Designing a minibinder against a Bacilli NTP pyrophosphohydrolase

How does a small protein hold on to a surface where oily side chains lie among charged ones? Covering leucine and isoleucine frees them from water, but covering a neighboring arginine or glutamate carries a cost unless the charge finds a partner. That was the problem posed by this site on an NTP pyrophosphohydrolase from Bacilli. All structures here were computed, so every effect on binding is a prediction rather than a measurement.

The target sequence was: MHIFGTVKDGLNYKVRKGAYAVIFEEGYPKKVALIRAHGNQYFLPGGGVESDETDAQCLRRELLEETGHLIDEIRYLDHAQRYFLSTLPVVQPMINDGYFYTTRLGQKIQAPIETDNFLEWVDVRQSADLMFHEHQAWAIQKALDQLQDRP

The starting minibinder, 94 residues long, was: GIKIIVDDPRVEVIALPRRDKDGRLILIIVLLIRDDDDDDDDDDSGNYKYYKLQFVLKSPLFTRSLKVADYDVNILAKKRSDGRYDVRIVVRRA

Structure prediction before any mutation:
């Protein structure tokens, strides 16, 4: 289990499960698909898993919502937790319980529903410096390493 | 919340609410259906057809029954006291 952030004893952490997709440019791992939100904050596509859905259902829903694209070839990559303090609206210790997948971006079938999210293709070598969350940067590198180390 | 019940593993269902420009609540439902007619071809990448449905949710109770490809689709949406909808979508092979 990979853990990011500082774990402090005695805090009541609220756990939120998330599912996230690492999507490389088709046929070549030079660029990765990221979501730019709130000005210059960069994230992997994905989001919180709802109680009635699987990780795959969550990814299909989030990608359609955020980008308007279908996805396929959803493959489990790894699992990591990120410990942090949410400060809005109040201070709340949080664990993002992140499940990471590689996927392929499919057909765009509509405009994205979320108008403040922008899909961008980013050079994988520069992506780690852009990522807002540590475990998402780690996930991109993990996925890239798997492509280069395939038997 | 949205509950999706499917009895065929070849079918994936995506459901999302959105507001249109007039503030009306639109339920978008996408069915992804895998084509299994080439079982000697192990390449499963892109043998999907998709069907997109849209419904305006206006009434406290909304129901629809329709056929999409070889599947019966049943939609039930109930308006909660807070104005949001609880939705159940059932997809069964016809």

The binder met the target through its second, third and fourth strands. Each variant was built from, and compared with, the best design so far, called the parent sequence.

The first variant combined p.Leu32Phe and p.Ser45Gly. Leu32, on strand three, rested against target Arg60 and Leu70, while loop residue Ser45 grazed target Arg104. The pair was predicted to impair binding. Phenylalanine kept leucine's partners, but the binder shifted, gaining some contacts while Val30 lost target Ile109 and Lys52 lost its hydrogen bond to target Gln110. The ring may have needed too much room.

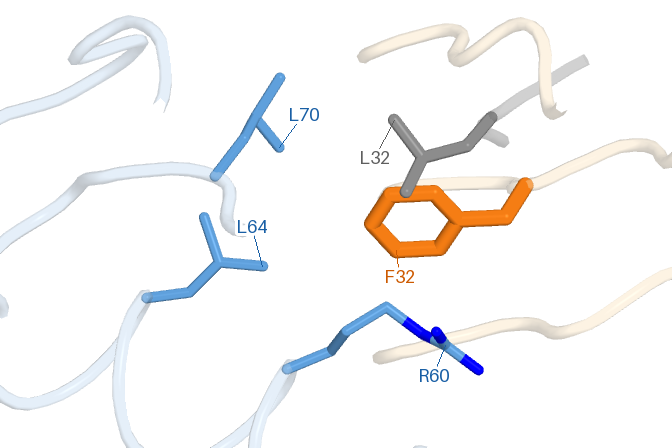
The binder's p.Leu32Phe is shown near target Arg60, Leu64 and Leu70, with the old side chain gray, the new one orange and target residues blue. These views use one predicted model apiece and draw its polar contacts as dashes; only those that persist from model to model count as bonds in the text.

Next came p.Ile2Thr and p.Glu12Leu. Ile2, on strand one, brushed target Asp52, and Glu12, on strand two, lay against target Arg60. These replacements were predicted to be harmful. Both contacts survived, although binder Lys52 lost its hydrogen bond. Removing a negative charge beside an arginine may have contributed.

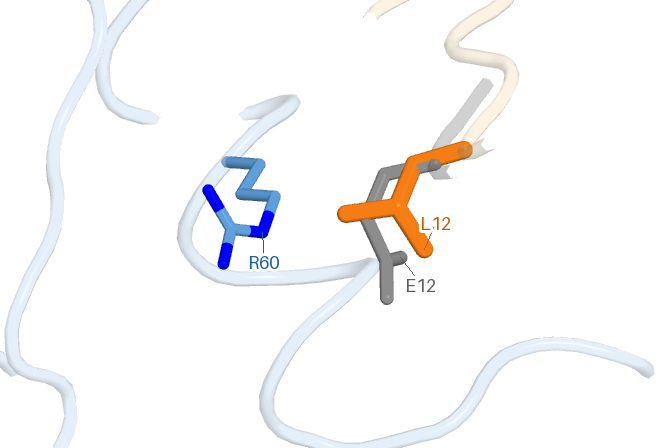
The binder's p.Glu12Leu is shown beside target Arg60.

With p.Leu32Trp and p.Ser45Lys, the changes fell on the leucine covering target Arg60 and Leu70 and the serine near target Arg104. This variant was predicted to be severely damaging. No reliable bound arrangement emerged, so crowding by tryptophan remained only a plausible explanation.

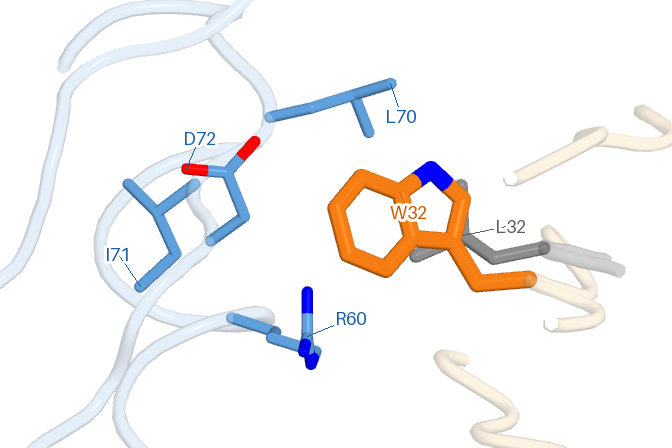
The binder's p.Leu32Trp is shown with target Arg60, Leu70, Ile71 and Asp72.

Another variant carried p.Arg18His and p.Asp43Ile. Arg18, on strand two, leaned on target Ile113, whereas Asp43 sat in an acidic loop without a lasting partner. Together they were predicted to improve binding greatly, and this became the parent sequence. Histidine retained the contact, and Ile43 still had none. Elsewhere, binder Leu16 reached target Glu65, and binder Tyr50 reached target Gln107. These modest additions did not fully explain the gain, and neither replacement could be credited alone.

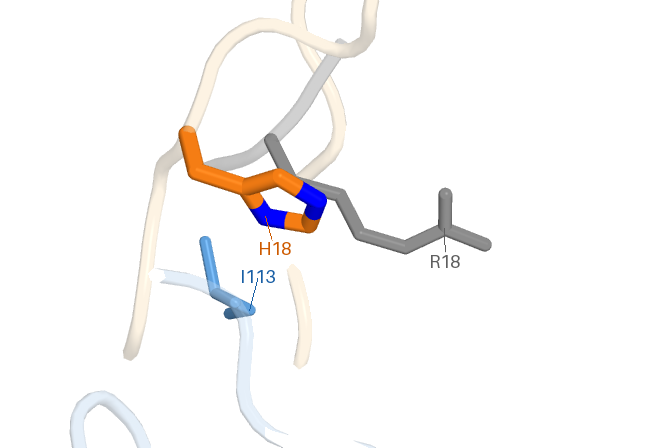
The binder's p.Arg18His is shown beside target Ile113.

Then came p.Glu12Phe and, on strand four, p.Tyr48Phe. The old residues lightly touched target Arg60 and Asp72, respectively. Binding was predicted to be impaired. Phe12 settled against the arginine and binder Asp42 gained a salt bridge to target Arg75, but Phe48 had no persistent contact. The lost carboxylate or hydroxyl may have suited these charged neighbors better.

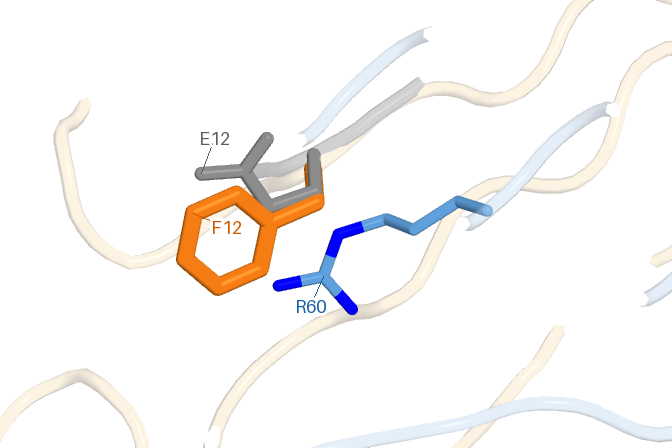
The binder's p.Glu12Phe is shown beside target Arg60.

The replacements p.Val30Ala and p.Lys52Val altered a strand-three valine resting on target Ile109 and a strand-four lysine hydrogen-bonded to target Gln110. They were predicted to be very harmful. The binder could not be placed with confidence, perhaps because the shorter side chains no longer reached that target loop.

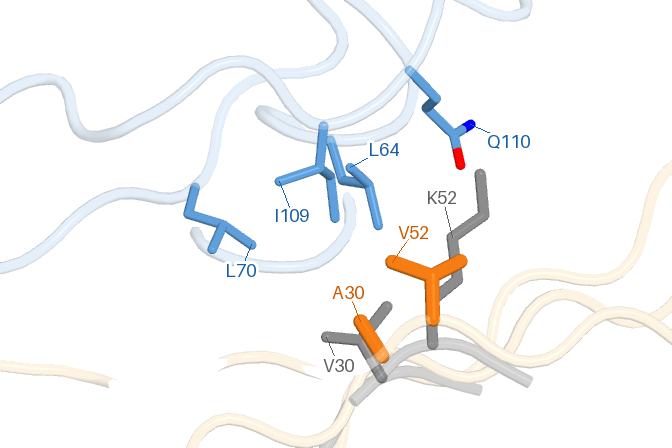
The binder's p.Val30Ala and p.Lys52Val are shown with target Leu64, Leu70, Ile109 and Gln110.

On strand two, p.Ile14Thr accompanied p.Ala15Ser. Ile14 lay across target Arg60 and Arg61, and Ala15 skimmed the latter. This combination was predicted to be damaging. The contacts were unchanged and offered no explanation, though threonine presumably presented less nonpolar surface to the arginines' hydrocarbon stems.

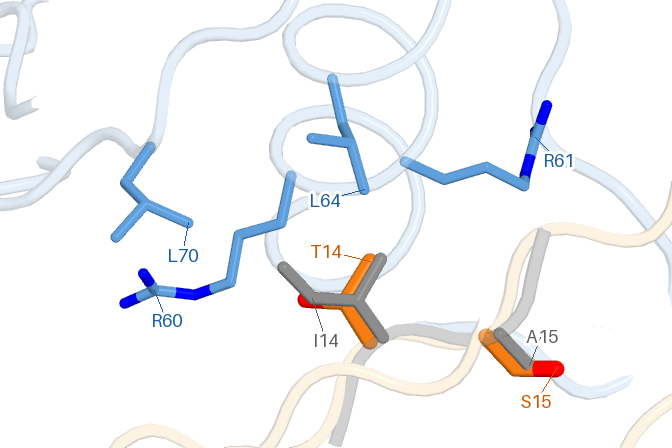
The binder's p.Ile14Thr and p.Ala15Ser are shown with target Arg60, Arg61, Leu64 and Leu70.

The pair p.Ile14Tyr and p.Leu32Met changed two residues that shared target Arg60 and also touched target Arg61 and Leu70, respectively. It was predicted to impair binding sharply. Tyrosine added target Gln57 and Leu64, and polar contacts formed elsewhere, but methionine lost target Leu70 and binder Lys52 lost its hydrogen bond. Apparently the new contacts could not substitute for the old.

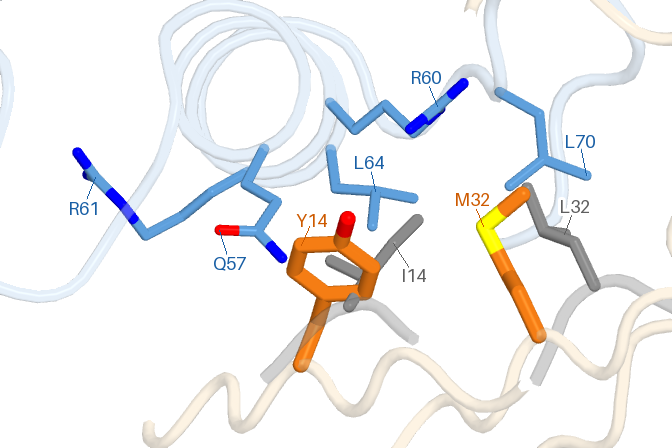
The binder's p.Ile14Tyr and p.Leu32Met are shown with target Gln57, Arg60, Arg61, Leu64 and Leu70.

In p.Leu32Ala with p.Asp42Ser, the leucine over target Arg60 and Leu70 changed alongside a loop aspartate lacking a steady partner. The result was predicted to be harmful. Alanine only grazed target Leu70, probably leaving a gap that a new salt bridge from binder Glu12 to target Arg60 did not offset.

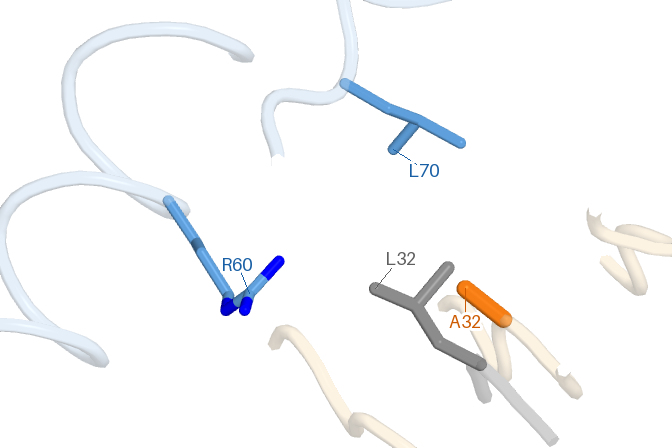
The binder's p.Leu32Ala is shown with target Arg60 and Leu70.

The following variant joined p.Val30Ile, at the contact with target Ile109, to p.Leu32Gln, at the contact with target Arg60 and Leu70. It was predicted to be tolerated, with binding about level, and the parent sequence stayed. Isoleucine kept valine's partner. Glutamine still covered target Leu70 while hydrogen-bonding to target Arg60 and the backbone of target Ile71. A neutral side chain of roughly leucine's size could evidently be polar, given partners to replace water.

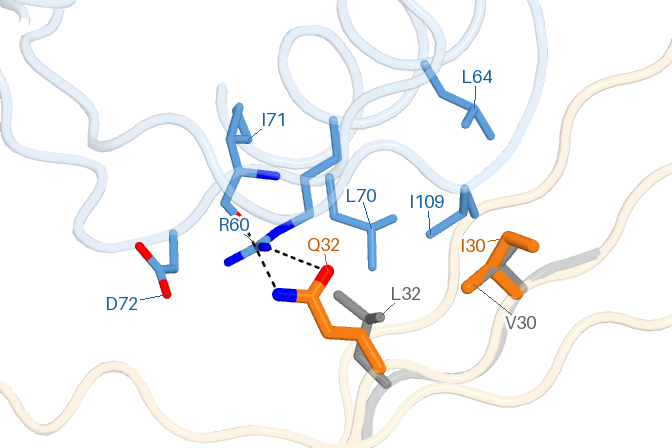
The binder's p.Leu32Gln and p.Val30Ile are shown with target Arg60, Leu64, Leu70, Ile71, Asp72 and Ile109.

Next were p.Asp44Asn and p.Tyr50Pro. Loop residue Asp44 had no lasting contact, while Tyr50, on strand four, touched target Leu70, Gln107 and Ile109. The pair was predicted to be advantageous and was carried into the parent sequence. Asn44 nestled against target Glu73 and Ile74, hydrogen-bonding to their backbones. Proline kept only target Leu70, and binder Tyr48 gained a hydrogen bond to target Asp72. Removing a negative charge may have let the loop approach this acidic stretch, although proline's share could not be separated.

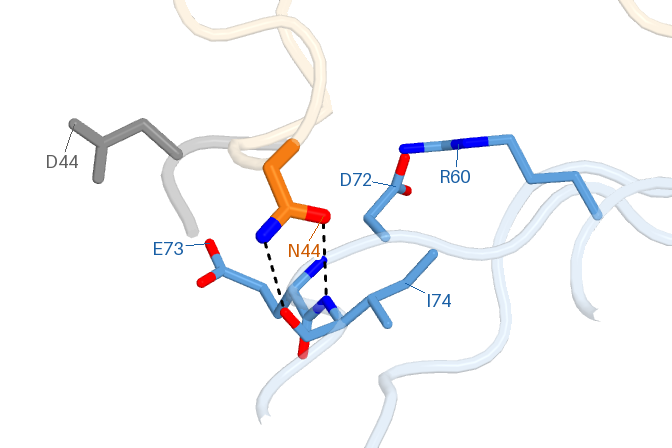
The binder's p.Asp44Asn is shown with target Arg60, Asp72, Glu73 and Ile74, the old binder superimposed on the new pose.

The replacements p.Leu16Arg and p.Ile28Lys followed. Leu16, on strand two, contacted target Leu64, Glu65 and Ile113, and Ile28, on strand three, brushed target Gln110 and Ile113. They were predicted to be highly damaging. Arg16 formed a salt bridge with target Glu65 but left Leu64, and Lys28 found no steady partner. Binder His18 and Val30 also lost their contacts, suggesting that the added charges disturbed a nonpolar patch.

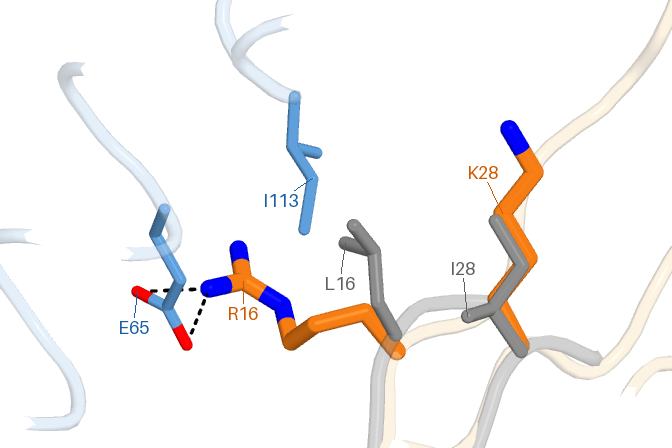
The binder's p.Leu16Arg and p.Ile28Lys are shown with target Glu65 and Ile113, the old binder superimposed on the new pose.

Another variant paired p.Ile28Leu, at the light contact with target Gln110 and Ile113, with p.Asp70Gly, at a binder loop position without steady contact. It was predicted to be harmless but no better, and was not kept. Leucine also grazed target Leu64, while glycine remained unengaged. Both positions seemed peripheral.

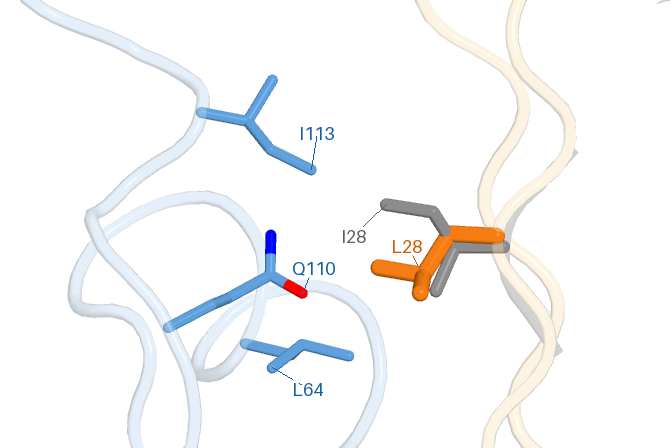
The binder's p.Ile28Leu is shown with target Leu64, Gln110 and Ile113.

On strand four, p.Tyr48Trp came with p.Lys52Met. Tyr48 touched target Leu70 and hydrogen-bonded to target Asp72, while Lys52 bonded to target Gln110. Binding was predicted to be greatly impaired. Tryptophan made no lasting contact, methionine lay against target Ile109 and Gln110 without the hydrogen bond, and binder Asn44 lost part of its hold on target Glu73. Losing well-placed hydrogen-bond donors was a likely cause.

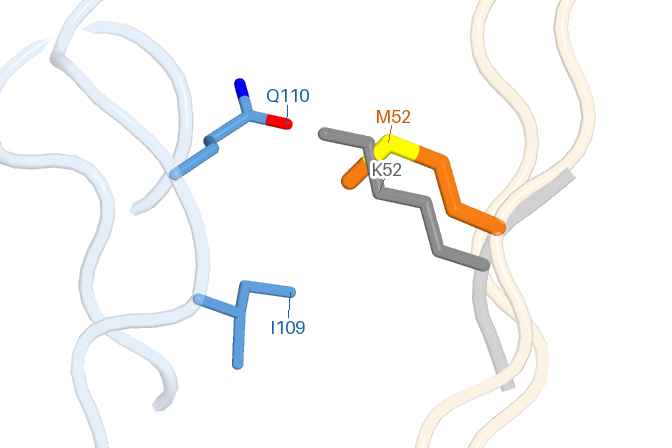
The binder's p.Lys52Met is shown with target Ile109 and Gln110.

The combination of p.Ile14Leu and p.Leu32Asp changed the isoleucine on target Arg60 and Arg61 and the leucine on target Arg60 and Leu70. It was predicted to be severely harmful. No dependable complex emerged to show why, but burying a carboxylate against a leucine may have been costly.

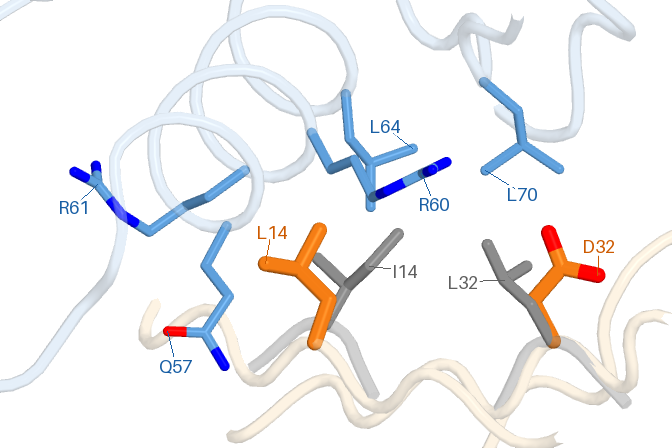
The binder's p.Ile14Leu and p.Leu32Asp are shown with target Gln57, Arg60, Arg61, Leu64 and Leu70, the variant superimposed on the earlier design's pose.

The best design therefore carried p.Arg18His, p.Asp43Ile, p.Asp44Asn and p.Tyr50Pro. Together they were predicted to improve binding greatly over the start, with a confidently modeled interface.

Its sequence was: GIKIIVDDPRVEVIALPHRDKDGRLILIIVLLIRDDDDDDDDINSGNYKPYKLQFVLKSPLFTRSLKVADYDVNILAKKRSDGRYDVRIVVRRA

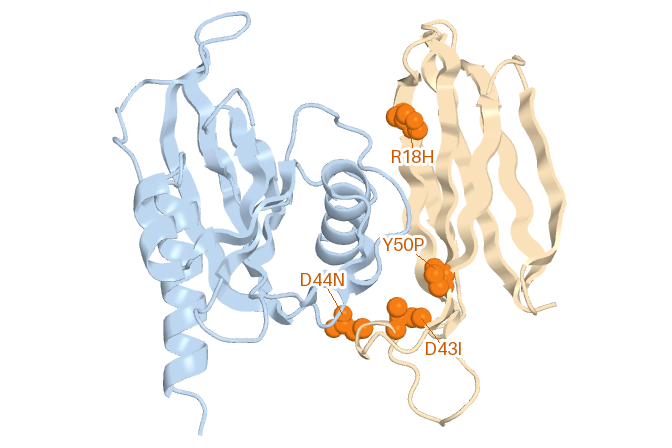
The whole final complex is shown with the target pale blue, the binder pale orange and side chains that differ from the start as orange spheres.

What, then, did this target want? The predictions favored medium-sized aliphatic side chains at the center: binder Ile14 on target Arg60 and Arg61, Leu16 on target Leu64, Glu65 and Ile113, Val30 on target Ile109, and Leu32 on target Arg60 and Leu70. Glutamine at binder position 32 was tolerated alongside isoleucine at 30. Binder His18 and Pro50 extended this surface over target Ile113 and Leu70.

Around that center, the predictions favored a less acidic binder loop and hydrogen-bond donors: Asn44 for the backbone of target Glu73 and Ile74, Tyr48 for target Asp72, and Lys52 for target Gln110. They disfavored variants with aromatic, tiny or acidic residues at binder position 32, positive charges at 16 and 28, replacements of Ile14, or more hydrophobic residues at 12, 48 and 52. Because the replacements came in pairs, each single-position preference remained an inference.